The target is the Glabrous enhancer-binding protein-like DBD domain-containing protein of Daucus carota subsp. sativus.

Target sequence: MEVMKSAPIITKVFTQKDEIKLLKSMIRYKSEKSRDATSDLADFTDFVKPLSFPASKTQVGGKIQRLRTKFRNNFKREKHGKKPIGYFNKHQCQLYGLSKKIWATLVQVDSDDEEGVGNDN

Starting minibinder sequence: QEEEESFESIYIQAILLRDLIPAYKILKKIIKKNFKIDEDQRDEMLDILDDLMDQIKEEIEKLQ

In silico complex, binder last:
């Protein structure tokens, strides 16, 4: 006997469209302002509008950081011969591609060469 | 009614929202360790949860 289906109560605040727009806007912001979006989050938050909701500077900054973290994890996975998370998901692949344009120039993402501290915690 | 509803609604919202912070931390740990579900599904659940927590923190800030 099947139980009655119910819709998810909790859904993403940033839609997939918002995530794409955010990353594309970071690329455009760098090109137009010659500065990273994170150097002035208030200005960037105004620059990226409109999103599907009135996102605050804090929400935008947090989302950028989470997208960067996801990229770093996927980049590490590829370096170790694993498939990125979301490999079979078109949206996640698009995010990864855009993220590469933003963060792949940061070679120290791998952090395999530490001149100061090289401990393995 | 208006004043009572406004005050109690704000107070109740603040309490409920703040109690969600420790629950969020526990839920993240549970999701991260749930290897019964696909890695993509785990990542999507964490992404939704993190987005929601940022919104909850913002709403708490507005009430203070």
């Amino acid at each position: 006997m099947e139980v009655m289906k119910s819709a998810p109560i909790i859904t993403k605040v940033f839609t997939q469209k918002d995530e794409i727009k955010l990353l594309k806007s970071m690329i455009r912001y760098k090109s137009e302002k010659s500065r990273d979006a994170t150097s002035d989050l208030a200005d960037f938050t105004d620059f990226v509008k409109p999103l599907s909701f009135p996102a605050s500077k804090t929400q935008v900054g947090g989302k950028i950081q989470r997208l960067r973290t996801k990229f770093r994890n996927n980049f590490k996975r590829e370096k170790h011969g694993k498939k990125p998370i979301g490999y079979f998901n078109k949206h996640q692949c698009q995010l990864y591609g855009l993220s590469k344009k933003i963060w792949a120039t940061l070679v120290q993402v791998d952090s395999d060469d530490e001149e100061g501290v090289g401990n393995d915690n | 009614q208006e004043e009572e509803e406004s005050f109690e609604s704000i107070y109740i919202q603040a309490i409920l929202l703040r109690d969600l912070i420790p629950a969020y931390k526990i839920l993240k740990k549970i999701i991260k360790k749930n290897f019964k579900i696909d890695e993509d599904q785990r990542d999507e659940m964490l992404d939704i949860l993190d987005d929601l927590m940022d919104q909850i923190k913002e709403e708490i800030e507005k009430l203070q």

All structures and effects described here came from computational models, and none was measured in an experiment.

The first candidate carried D51N + E58Q, in the binder's second helix. The starting design could not be placed reliably on the target, so neither original residue had identifiable partners. The pair was predicted to impair binding and was dropped. The position of the binder remained uncertain, leaving no contacts to explain the loss.

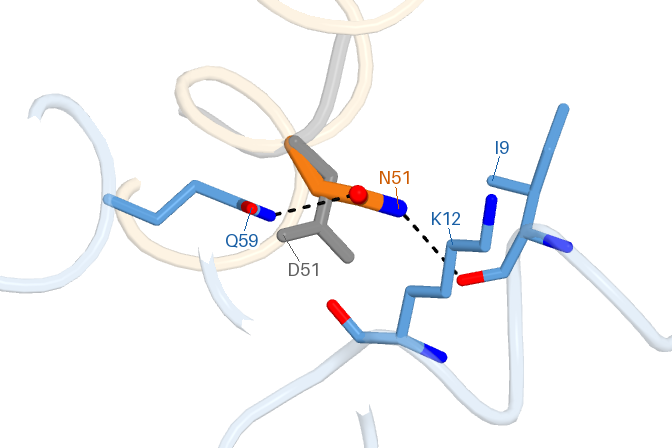
D51N, with the old binder laid onto the new pose, showing the old side chain in gray, the new one in orange and target I9, K12 and Q59 in blue. Each close-up shows one of several predicted models, with close polar atoms joined by dashes; a bond that most other predictions lack is treated as absent in the text.

D51Y + D54W replaced two aspartates of the same helix, again without known partners, with aromatic residues. This candidate was predicted to bind worse than the starting design. It also lacked a dependable binding mode, and the loss could not be assigned to either mutation.

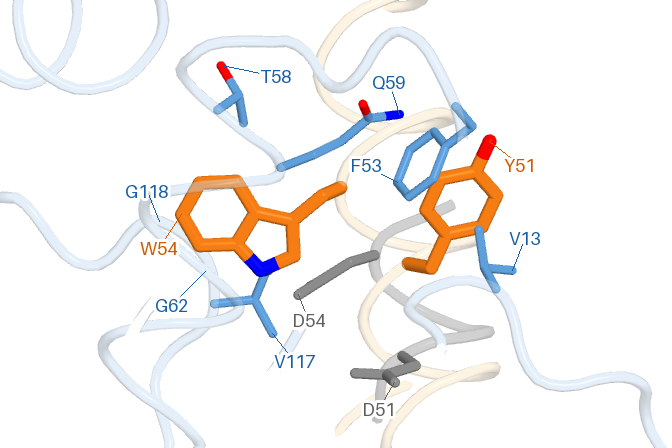
D51Y + D54W with target V13, F53, T58, Q59, G62, V117 and G118.

D54Y changed only one of those unplaced aspartates. The result was a large predicted gain, and this became the best design so far. The binder now adopted a well-defined position, with Y54 resting against T58, Q59 and G62 in a target helix. Glycine leaves an open patch on a helix surface, which a flat ring probably covered better than a short, charged side chain. Tryptophan had brought no such gain, but its greater bulk could not be separated from the accompanying D51Y.

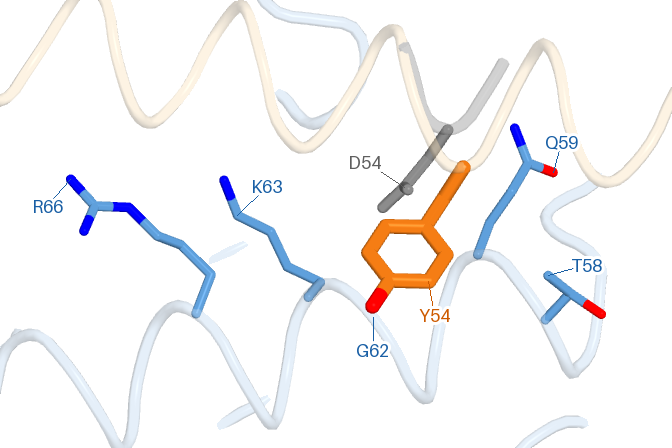
D54Y with target T58, Q59, G62, K63 and R66.

D43Y + K57L altered two widely spaced sites on the second helix. Binder D43 had formed salt bridges with target R66 and K70, shared a backbone hydrogen bond with R66 and lain against I85, while binder K57 had touched target T58. The combination was expected to hurt binding severely and was discarded. The model no longer settled on a binding mode. Removing the carboxylate from a basic patch was a plausible cause, although this candidate could not distinguish the two mutations.

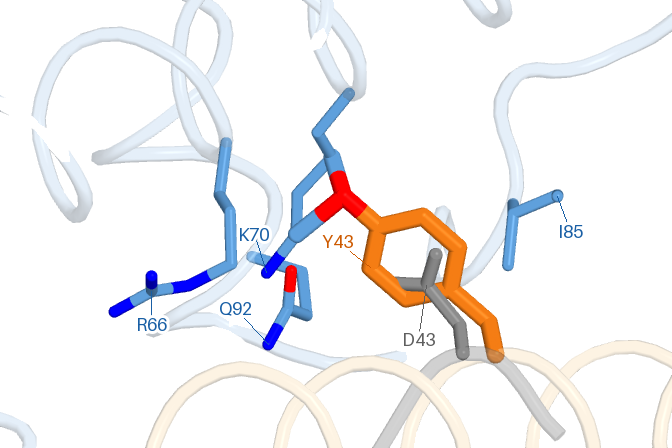
D43Y with target R66, K70, I85 and Q92.

Q55Y replaced a second-helix glutamine that had only grazed target V13 and Q59. A large predicted loss followed, and the mutation was not kept. The binder could no longer be positioned with confidence, a result that the faint contacts of the glutamine did not explain.

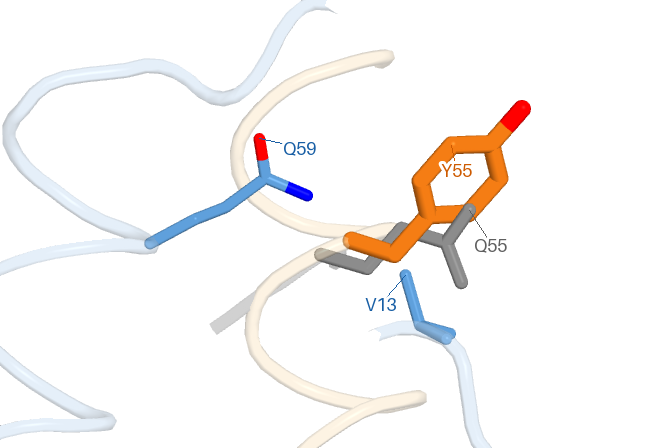
Q55Y with target V13 and Q59.

The next candidate combined D40E + Q55Y. Binder D40, early in the second helix, had hydrogen-bonded to the backbone of G86 in a target loop, and Q55 had brushed V13 and Q59. This pair was predicted to improve binding, and both mutations were carried forward with D54Y. E40 lay against target I85 and G86 and hydrogen-bonded to N89, while Y55 only skimmed Q59 and binder K57 left target T58. Since Q55Y alone had been unfavorable on the same background, D40E appeared to make the difference, perhaps by reaching farther along the loop. Its effect without Y55 was not examined.

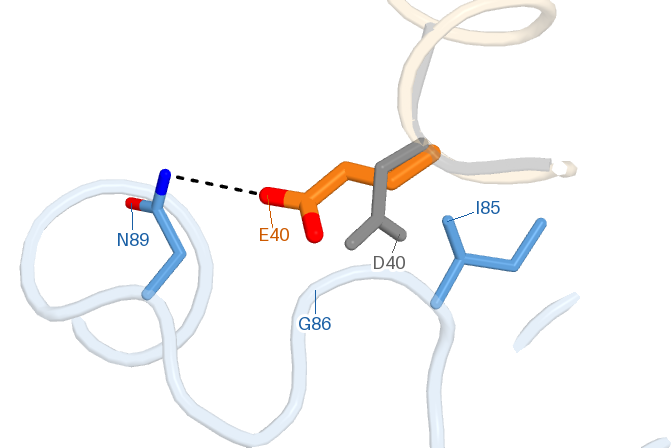
D40E with target I85, G86 and N89.

D43E lengthened the binder aspartate that paired with target R66 and K70 and touched I85. The candidate was predicted to bind much worse than the best design so far and was set aside. The binder shifted, and E43 still touched K70 and I85 but lost the salt bridges and the hydrogen bond to R66. A new contact between binder E40 and target N89 did not compensate. Because the charge was unchanged, the site seemed to depend on exactly where the carboxylate sat.

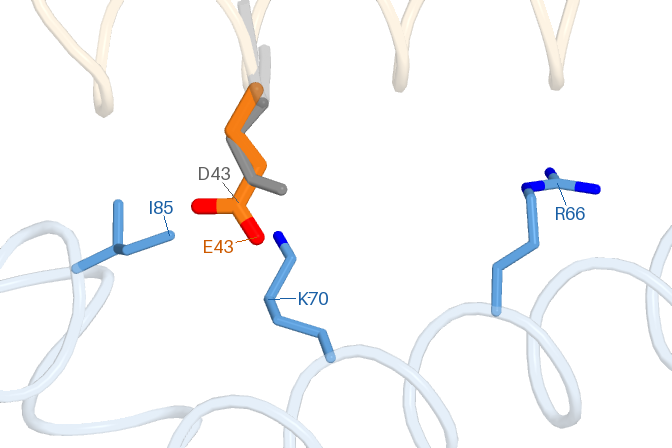
D43E with target R66, K70 and I85.

E58T changed a glutamate, late in the second helix, that had touched and hydrogen-bonded to target S56. The mutation was expected to help binding and joined the best design so far. The threonine kept both interactions with S56 and also met target Q59. Nearby, binder K57 regained its contact with target T58, and binder E61 formed a hydrogen bond to that same residue. A shorter polar side chain may have let this end of the helix sit more snugly.

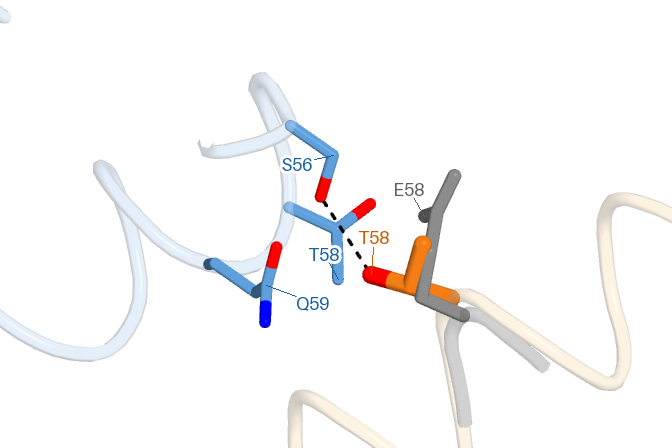
E58T with target S56, T58 and Q59.

F7P introduced proline into the binder's first helix, where the phenylalanine had made no persistent contact with the target. Predicted binding was essentially unchanged, and F7 was retained. P7 also stayed clear of the target. Proline tends to disrupt helices, but any disturbance so near the chain's start was probably remote from the interface.

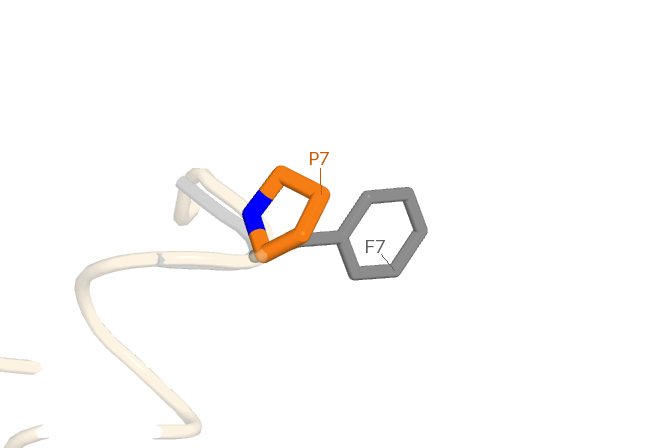
F7P, with the old binder laid onto the new pose and no target residue near enough to be drawn.

F35Y added a hydroxyl to a residue in the binder's loop that likewise had no lasting target partner. It brought neither a predicted gain nor a loss and was not adopted. Y35 remained outside the interface, which probably left the hydroxyl nothing on the target to engage. Binder E61 packed against target T58, without evident benefit.

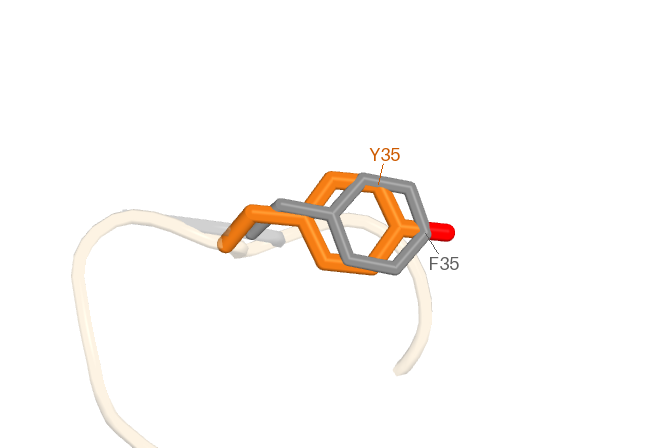
F35Y, with no target residue close enough to show.

E40K reversed the charge of the binder residue that lay against target G86 and hydrogen-bonded to N89. It was predicted to impair binding greatly, so E40 stayed. No reliable arrangement of the complex emerged. Lysine cannot accept a hydrogen bond as aspartate and glutamate can, and its positive charge may also have been unwelcome near this largely basic surface.

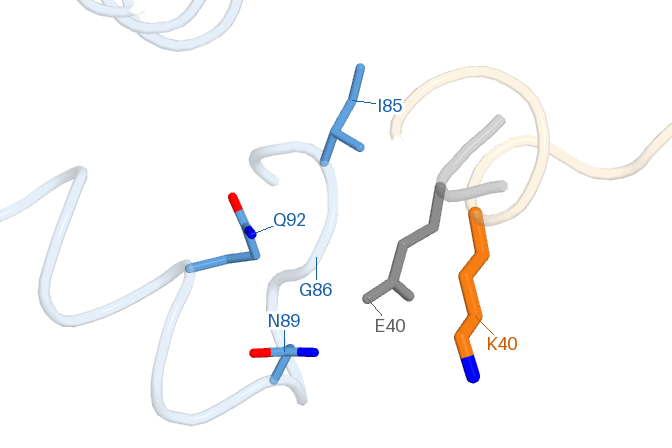
E40K, with the variant laid onto the earlier design's pose, beside target I85, G86, N89 and Q92.

D43Y was then made alone, replacing the aspartate that contacted target R66, K70 and I85. The outcome was a large predicted loss, and the best design so far stood. Y43 still touched I85 and hydrogen-bonded to target N73, but made no salt bridges. Its neighbors changed partners: binder D47 moved from target K70 to K63, binder D51 moved from K63 to R66, and binder E44 hydrogen-bonded to target Q92. Together with D43E, this suggested that the short aspartate held the helix's acidic residues in register with the target's basic ones.

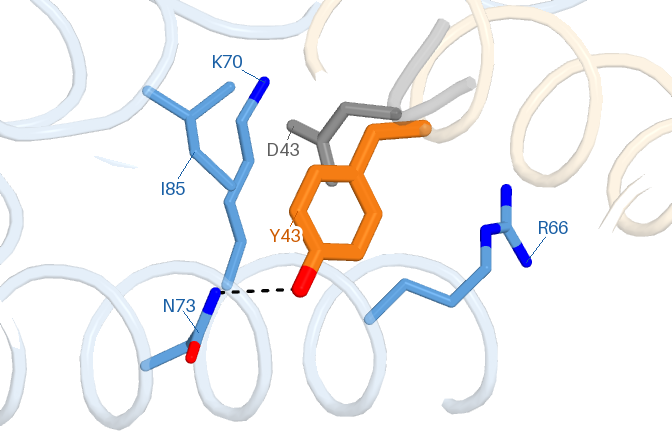
D43Y with target R66, K70, N73 and I85.

Y54F removed the hydroxyl from the binder ring that covered target T58, Q59 and G62. The candidate was predicted to bind about as well as before, and tyrosine was kept. F54 rested on the same residues, implying that the ring mattered here and the hydroxyl contributed little.

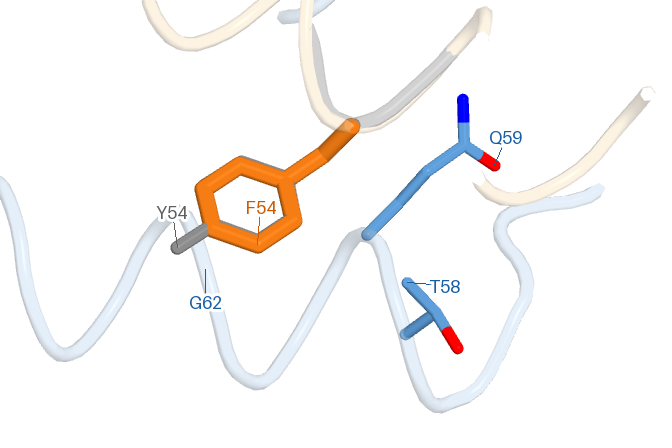
Y54F with target T58, Q59 and G62.

L27G + D50G placed a glycine in each binder helix. L27 had no regular contact with the target, whereas D50 had leaned on target R66. The pair was expected to hurt binding and was rejected. G27 made no steady contact and G50 scarcely reached R66. Binder D43 and D47 lost their salt bridges to that arginine, and D43 its hydrogen bond, although binder D51 gained a salt bridge to it. D50 may have helped to position R66, but glycine also destabilizes helices, so either mutation could have been responsible.

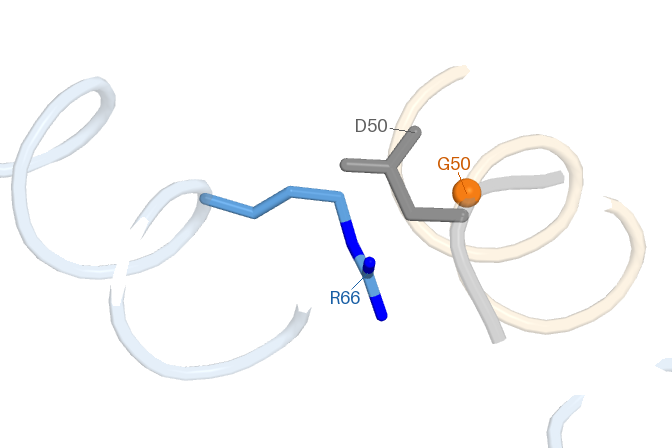
D50G with target R66.

K57R exchanged one basic residue for another where the binder touched target T58. Predicted binding hardly moved, and the lysine remained. R57 made the same contact, probably because either long side chain could lie against the threonine.

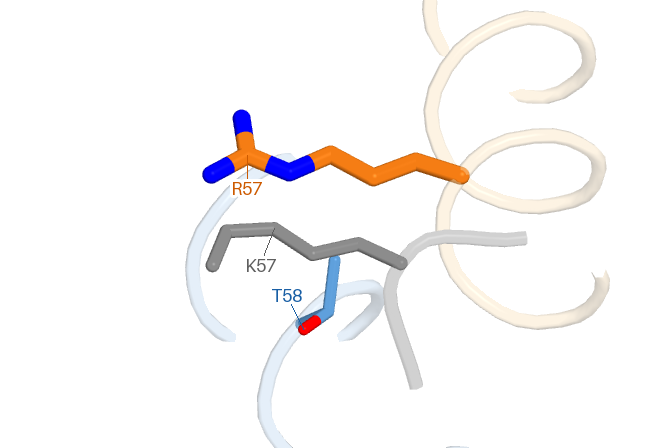
K57R with target T58.

Y55L replaced a binder tyrosine that, in the best design so far, rested against target I9. No appreciable change in binding was predicted, and the mutation was not taken up. L55 lost the I9 contact and only brushed target Q59, suggesting that the ring's packing was dispensable.

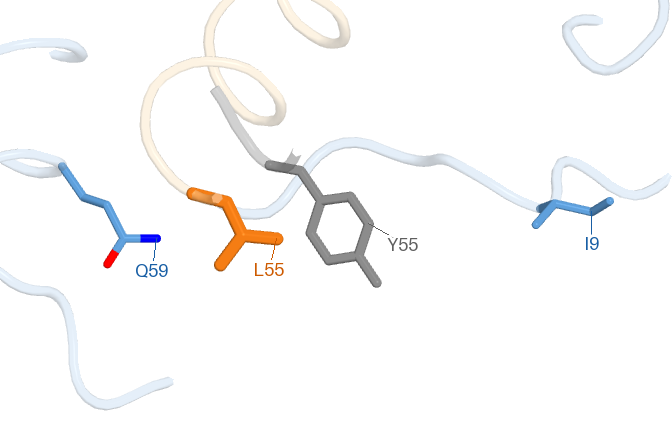
Y55L with target I9 and Q59.

The best design overall carried D40E + D54Y + Q55Y + E58T. It had a confidently modelled interface and was predicted to bind far better than the starting design.

Final sequence: QEEEESFESIYIQAILLRDLIPAYKILKKIIKKNFKIDEEQRDEMLDILDDLMYYIKTEIEKLQ

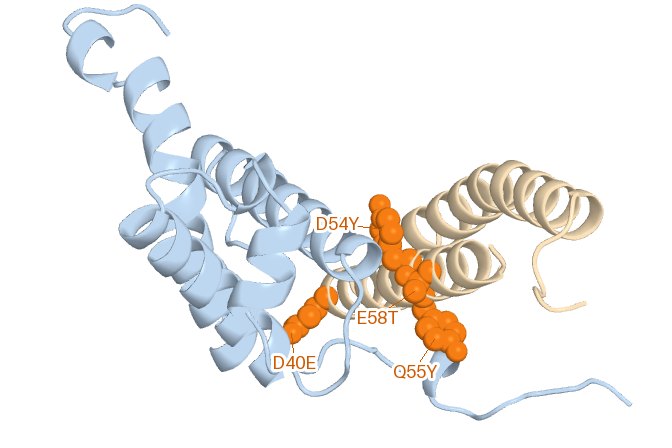
The final complex, with the target in pale blue, the binder in pale orange and side chains that differ from the start as orange spheres.

The predictions favored a single binder helix presenting acidic residues to the target's basic surface, with an aromatic ring farther along. Position 54 was best served by tyrosine or phenylalanine over target T58, Q59 and G62. Position 43 called specifically for aspartate, paired with target R66 and K70. Glutamate at 40, alongside Y55, suited the target loop at G86 and N89, and threonine at 58 suited target S56 and Q59.

In the final model, binder E39 also paired with target R77, D47 with R66 and K70, and D51 with K63 and the backbone of V13 and F14, although D47 lay near the like-charged target E19. Binder D50 rested on target R66, I48 on T11 and K12, and L52 on I9. None of these supporting positions was varied alone.

Binder positions 7, 35, 55 and 57 tolerated some substitution in the later designs, though Y55 had been unfavorable alongside D40. The predictions argued against lengthening or replacing D43, placing a positive charge at 40, and introducing glycines at 27 and 50 together.